# A nanobody against a HicB family antitoxin

The nanobody covered a strand, the adjacent helix face and nearby loops of a type II toxin-antitoxin system HicB family antitoxin from unclassified Planctomycetaceae. All structures and binding outcomes here were computed by prediction, not measured.

Target sequence: MTNLSAKNGSEEFKPLPQAAAESPVFSLNVHVCRTGEGVEAQAANLPGFSCCAADERTALQKLLAAVKNHVAGCLARGEVIEWIDPPKEPEDGMQHRVIPFHL

Starting nanobody, numbered sequentially rather than by an antibody scheme: QVQLQESGGGLVQAGGSLRLSCAASGRTSSIDQMGWFRQAPGKEREFVAAIELIGGTTKYVDSVKGRFTISRDNSKNTVYLEMNSLKPEDTAVYYCGASDVRITGEIRPSYFQYWGQGTQVTVSS

Folding the sequences together gives this model.
Amino acid sequence: MTNLSAKNGSEEFKPLPQAAAESPVFSLNVHVCRTGEGVEAQAANLPGFSCCAADERTALQKLLAAVKNHVAGCLARGEVIEWIDPPKEPEDGMQHRVIPFHL
Amino acid sequence: QVQLQESGGGLVQAGGSLRLSCAASGRTSSIDQMGWFRQAPGKEREFVAAIELIGGTTKYVDSVKGRFTISRDNSKNTVYLEMNSLKPEDTAVYYCGASDVRITGEIRPSYFQYWGQGTQVTVSS
């Protein structure tokens, strides 16, 4: 049973599934640091994405939304997603977050 | 939500100039980058120019460097594309796009979350 747009990985499940063609799950790795005016967030496993916001939650929400849009676009056009594996190491003063997501 | 409205398209002879405008409205405080893209018949939408709204860093596709200039008007959340020395191959629908994030590498349409309806630019030979 496949739902192209909605399935979450831990759906409540009965005996054993066949489920397979479910929504893929991705991980976004992010480095965050405080700046003079808020928080900067940079994707660590995807090149070229960064943003700033007044607080960490907002910065992460912005970054995740942009990454989801990009991943969805790449899949729709059959383009390669430039995942960096393993993720970049954080620079001094940066903290690391991992955000699993599906489309 | 963010709405984008393009204007300034039209018909122009080769060698001519046009200026496109894109006004952003709605929840614009989260936007970090705006840009222009274009789509010719039968082709995919391609990047033309972008500007970071903080700092003003600009990027251009190679085919328009030296001919097109992207700029912004901070007081109205408006970006412009000044197009000079236009060629027939510049003919396309031009779309304004906006992103909640800053894209520092190669810019692709999938990086942008908000889009205008497009404005036609036709360059006759």

CDR3 paired its backbone with target Gly48 and Ser50 and laid side chains against target Phe49, Ala66 and His70. Each candidate was compared with the parent sequence, the best design up to that point.

## CDR3 along the helix and strand

D100N/S110I, in CDR3, was predicted to be severely damaging. Asp100 had only grazed the target, whereas Ser110 had hydrogen-bonded to target Asn69 and His70. Isoleucine removed a hydroxyl and added bulk there, but no reliable pose emerged to test that explanation.

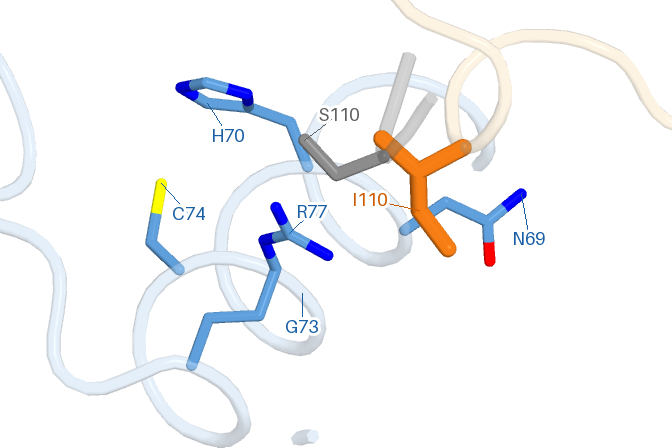
S110I beside target Asn69, His70 and Arg77, with the old side chain gray, the new one orange and target residues blue. Here and below, any dashes link polar atoms that lie close in one sampled model; the text goes by what most predictions agree on, which may be fewer bonds.

R102H/S110M gave a poorer predicted binder. Binder Arg102 had formed a salt bridge with target Glu40 and hydrogen bonds with target Ser50. Histidine is shorter and mostly neutral, and methionine lacks serine's hydroxyl. With the pose uncertain, neither mutation could be singled out.

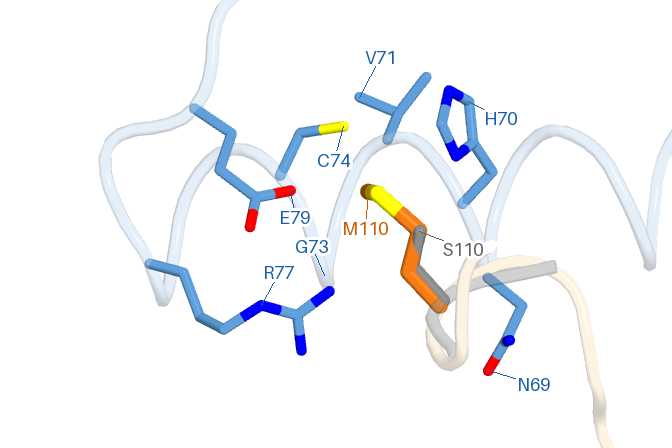
S110M, laid onto the parent's pose, near target Asn69, His70 and Cys74.

R102D/S110G/F112L was far inferior by the score and could not be placed reliably. Aspartate may have repelled target Glu40, while glycine may have loosened the loop. Binder Phe112 had contributed a backbone hydrogen bond to target Asn69.

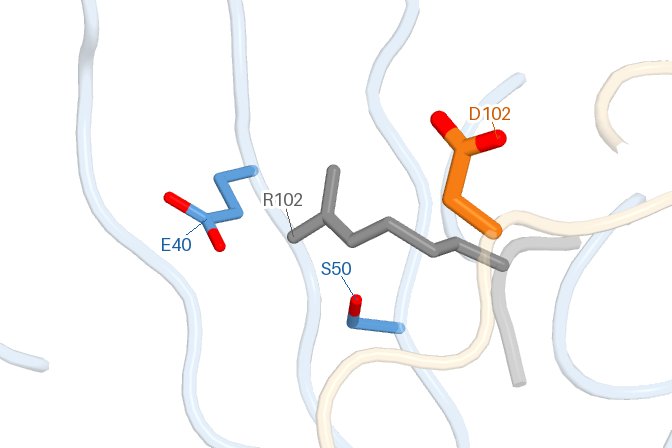
R102D with target Glu40 and Ser50.

## CDR1 and CDR3 around the strand

D32N/D100E/G105N was predicted to be strongly beneficial and became the parent sequence. In CDR1, Asn32 exchanged aspartate's salt bridge with target Lys62 for a hydrogen bond to the backbone of target Cys52. The longer Glu100 took over that salt bridge and lay against the lysine. Where Gly105 had merely brushed the target loop, Asn105 rested on target Pro47 and Gly48 and bonded to the proline's backbone. Anchoring at both ends of the strand plausibly helped, though the mutations were not separated.

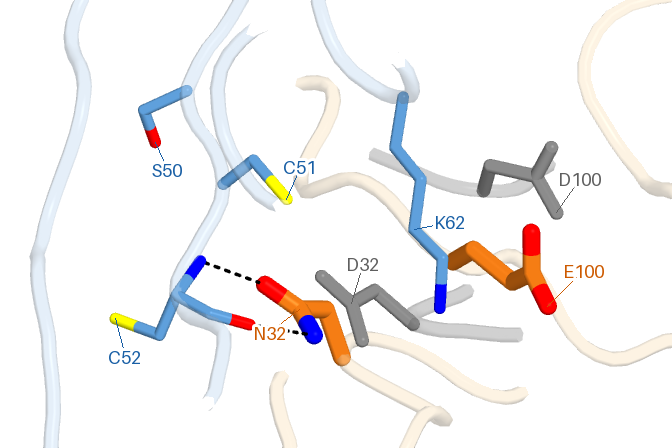
D32N and D100E with target Ser50, Cys51, Cys52 and Lys62.

R102T was superior by the score and was carried forward. In the parent, Arg102 no longer bridged to target Glu40. Threonine gave up the side-chain contacts with target Ser50 but kept the backbone pairing, which its preference for extended conformations may have supported.

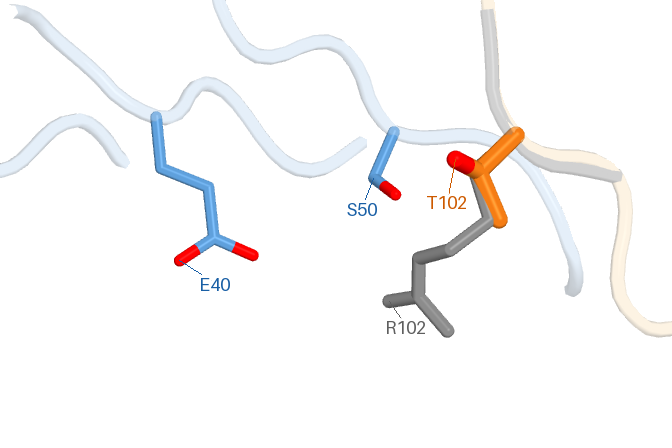
R102T with target Glu40 and Ser50.

R27S was predicted to be neutral, so the parent sequence stood. Neither side chain at this CDR1 position made a lasting contact with the target.

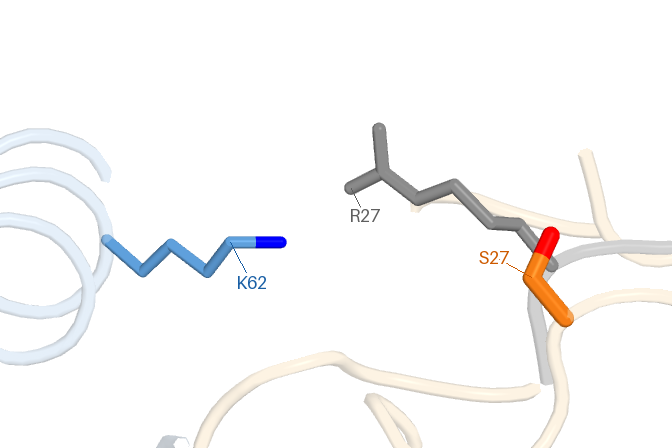
R27S, shown with target Lys62.

N32V produced a much poorer predicted binder. Valine has no amide to bond with the backbone of target Cys52, and it made no persistent contact. Binder Ile54 also left that cysteine, Glu100 lost its salt bridge, and Ser110 lost its bond to target Asn69. Asparagine therefore seemed to help seat the wider interface.

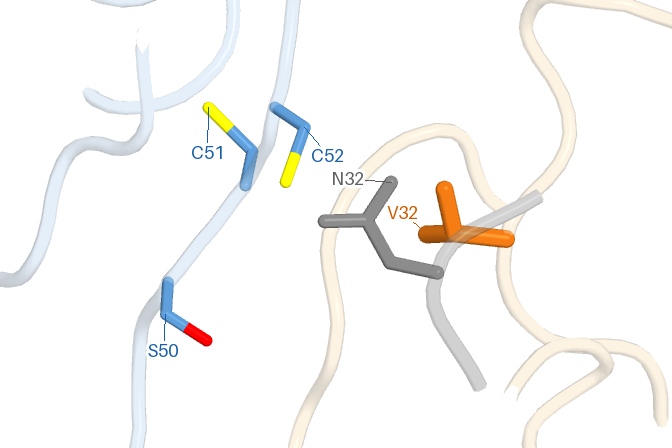
N32V beside target Ser50, Cys51 and Cys52.

## The nonpolar patch and its borders

V101I/Y111F, in CDR3, was predicted to be deleterious. Like valine, Ile101 touched target Cys51, Lys62 and Ala66. Phe111 stayed against target Phe49 and His70 but lacked tyrosine's hydrogen bond to the histidine, making the missing hydroxyl a likely cause.

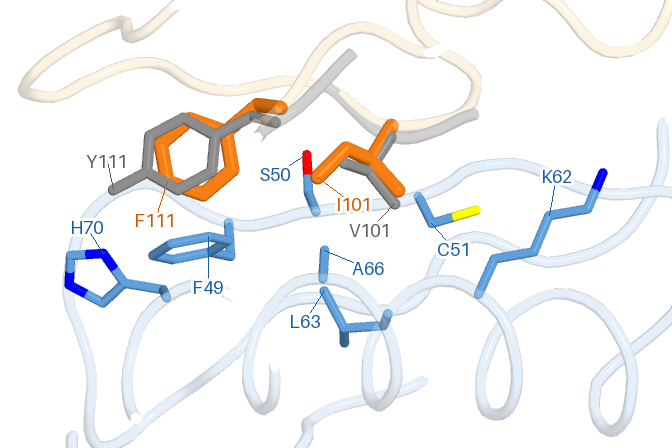
V101I and Y111F among target Phe49, Cys51, Lys62, Ala66 and His70.

By the score, N32G/N105G/S110D was greatly inferior. The glycines removed both amides that had bonded to the target backbone, and aspartate put a charge where serine had bonded to target Asn69. Any of these could have mattered, since no dependable pose was obtained.

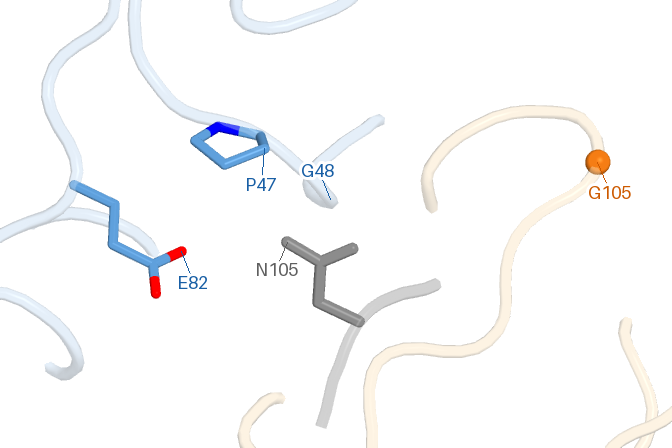
N105G, laid onto the parent's pose, with target Pro47, Gly48 and Glu82.

V101A/T104Y/Y111N was predicted to be highly damaging, and its placement was unresolved. Shrinking Val101 and Tyr111 probably stripped away much of the nonpolar packing. Tyrosine also added bulk where binder Thr104 had paired with the backbone of target Gly48.

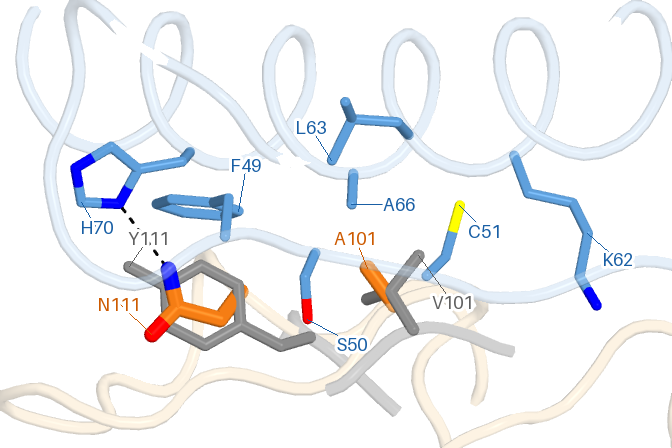
V101A and Y111N with target Phe49, Cys51, Ala66 and His70.

The T102S/Y111P candidate was a far poorer predicted binder. Ser102 retained the backbone pairing with target Ser50. Pro111 still touched target Phe49 and His70, but without an aromatic ring or the hydrogen bond. Binder Ile54's packing and Glu100's salt bridge also disappeared, suggesting a broader shift.

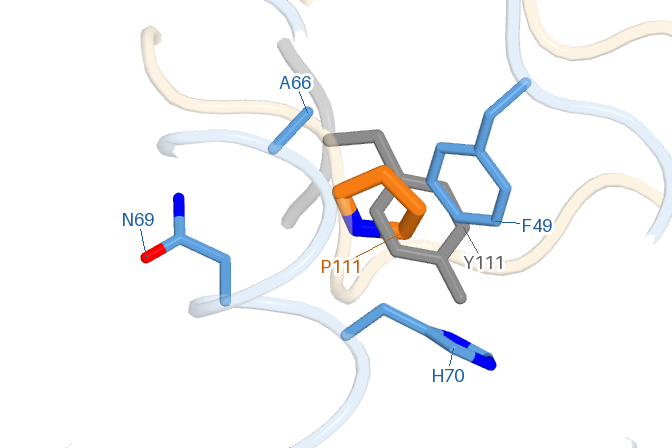
Y111P with target Phe49, Ala66, Asn69 and His70.

For S99G/Y111D, the prediction was strongly deleterious. Asp111 abandoned tyrosine's contacts and only skimmed target Asn69, and Glu100 lost its salt bridge. A short carboxylate presumably suited the aromatic patch poorly. Binder position 99, also in CDR3, had no stable contact before or after.

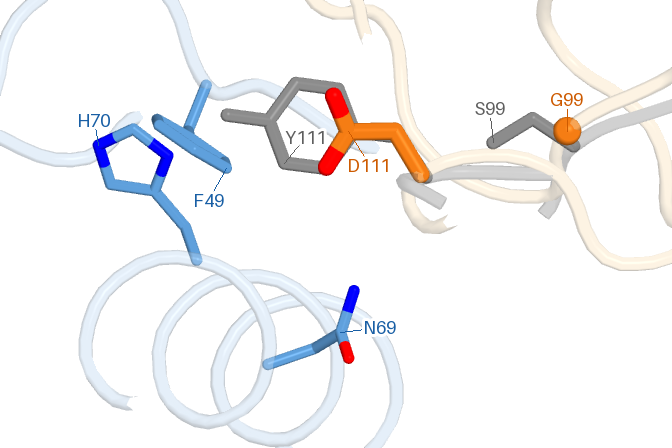
Y111D and S99G with target Phe49, Asn69 and His70.

V101I alone was predicted to be tolerated but was not adopted. Isoleucine kept valine's partners, although binder Ile103 lost contact with target Phe49. This pointed to Y111F as the likelier liability in V101I/Y111F.

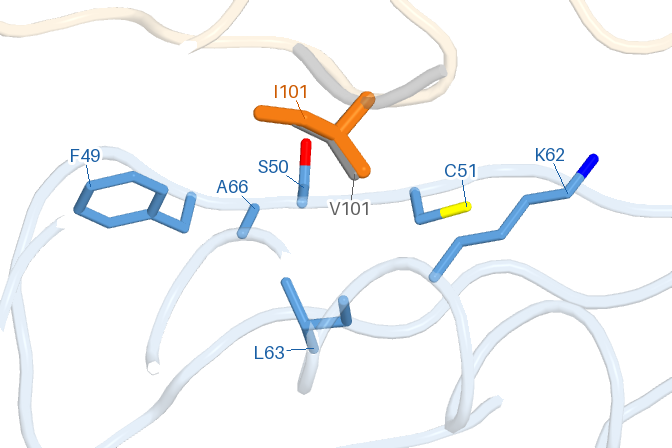
V101I among target Phe49, Cys51, Lys62 and Ala66.

## The charged rim and neighbouring contacts

R27F/N32R/R108K was far inferior by the score and yielded no trustworthy pose. In CDR3, Arg108 had bridged to target Glu79 while lying against the like-charged target Arg77. Lysine preserved the charge, and position 27 had been out of contact, so losing Asn32 was a plausible but unproven cause.

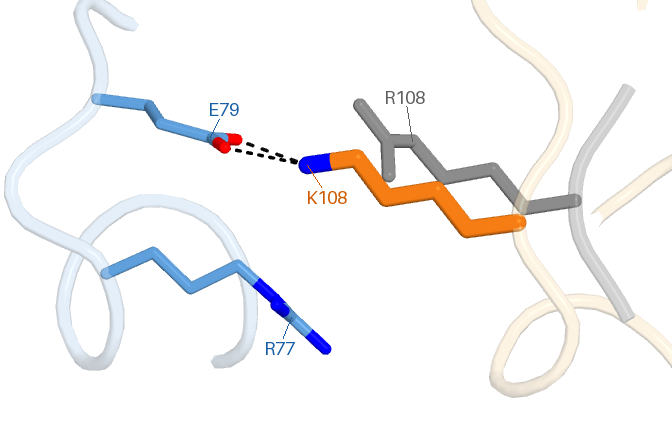
R108K with target Arg77 and Glu79.

Y111D by itself made a poorer predicted binder. Aspartate scarcely reached target Phe49 and His70, giving up both the packing and the hydrogen bond. The decline was smaller than with S99G/Y111D, implying that glycine had added harm there, perhaps through loop flexibility.

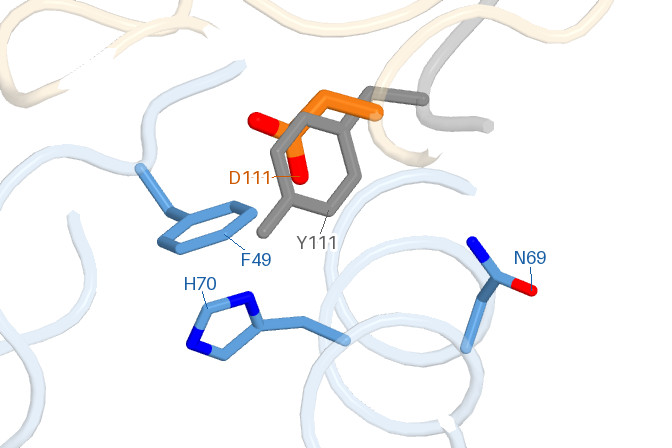
Y111D with target Phe49, Asn69 and His70.

I54T/N105R was predicted to be advantageous and became the parent sequence. Arg105 kept the bond to the backbone of target Pro47, stretched across target Gly48, Phe49 and His70, and formed a salt bridge with target Glu82. In CDR2, Thr54 lost isoleucine's contact with target Cys52, and Glu100's salt bridge also lapsed. Arginine's reach and charge probably outweighed these losses, although neither mutation was tried alone.

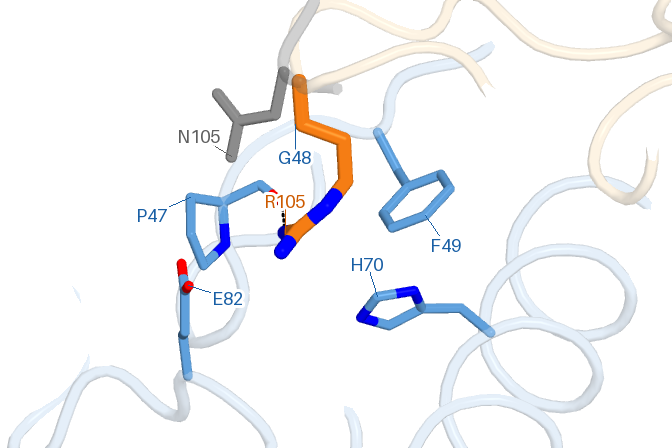
N105R with target Pro47, Gly48, Phe49, His70 and Glu82.

E100Q/T102H/R108N gave a much poorer predicted binder. Gln100 remained against target Lys62, and His102 kept the backbone pairing with target Ser50. The short, neutral Asn108 lost the salt bridge to target Glu79, and binder Arg105 came off target His70. Those losses may have contributed, as may replacing the strand-favoring threonine.

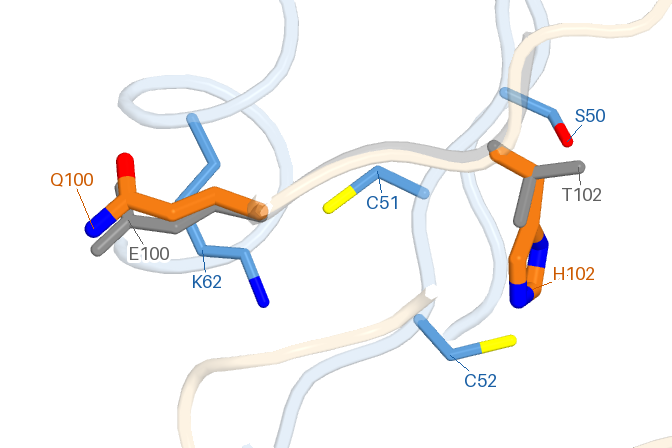
T102H and E100Q with target Ser50, Cys51, Cys52 and Lys62.

## The whole interface

The best design carried D32N/I54T/D100E/R102T/G105R. It was a far better predicted binder than the starting nanobody, with a confidently modelled interface.

Final sequence: QVQLQESGGGLVQAGGSLRLSCAASGRTSSINQMGWFRQAPGKEREFVAAIELTGGTTKYVDSVKGRFTISRDNSKNTVYLEMNSLKPEDTAVYYCGASEVTITREIRPSYFQYWGQGTQVTVSS

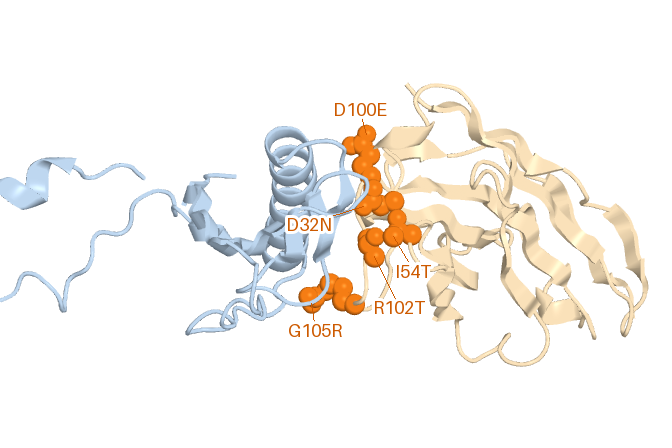
The final complex, with the target pale blue, the binder pale orange and side chains that differ from the start as orange spheres.

The predictions favored a CDR3 whose backbone paired with target Ser50 and Gly48 through binder positions 102 and 104, with threonine preferred over arginine at 102. Nonpolar packing came from valine or isoleucine at 101 and from Ile103. Tyr111 offered both a ring and a hydroxyl to the patch formed by target Phe49 and His70.

Around that core, the favored binder had Asn32 to bond with the target backbone, Glu100 lying against target Lys62, a small polar Ser110, and arginines at 105 and 108 facing target Glu82 and Glu79. Support for positions 100, 105, 108 and 110 came only from combined mutations. The predictions argued most directly against valine at 32 and aspartate at 111, and every candidate that replaced Asn32, Arg108, Ser110 or Tyr111 was a poorer predicted binder.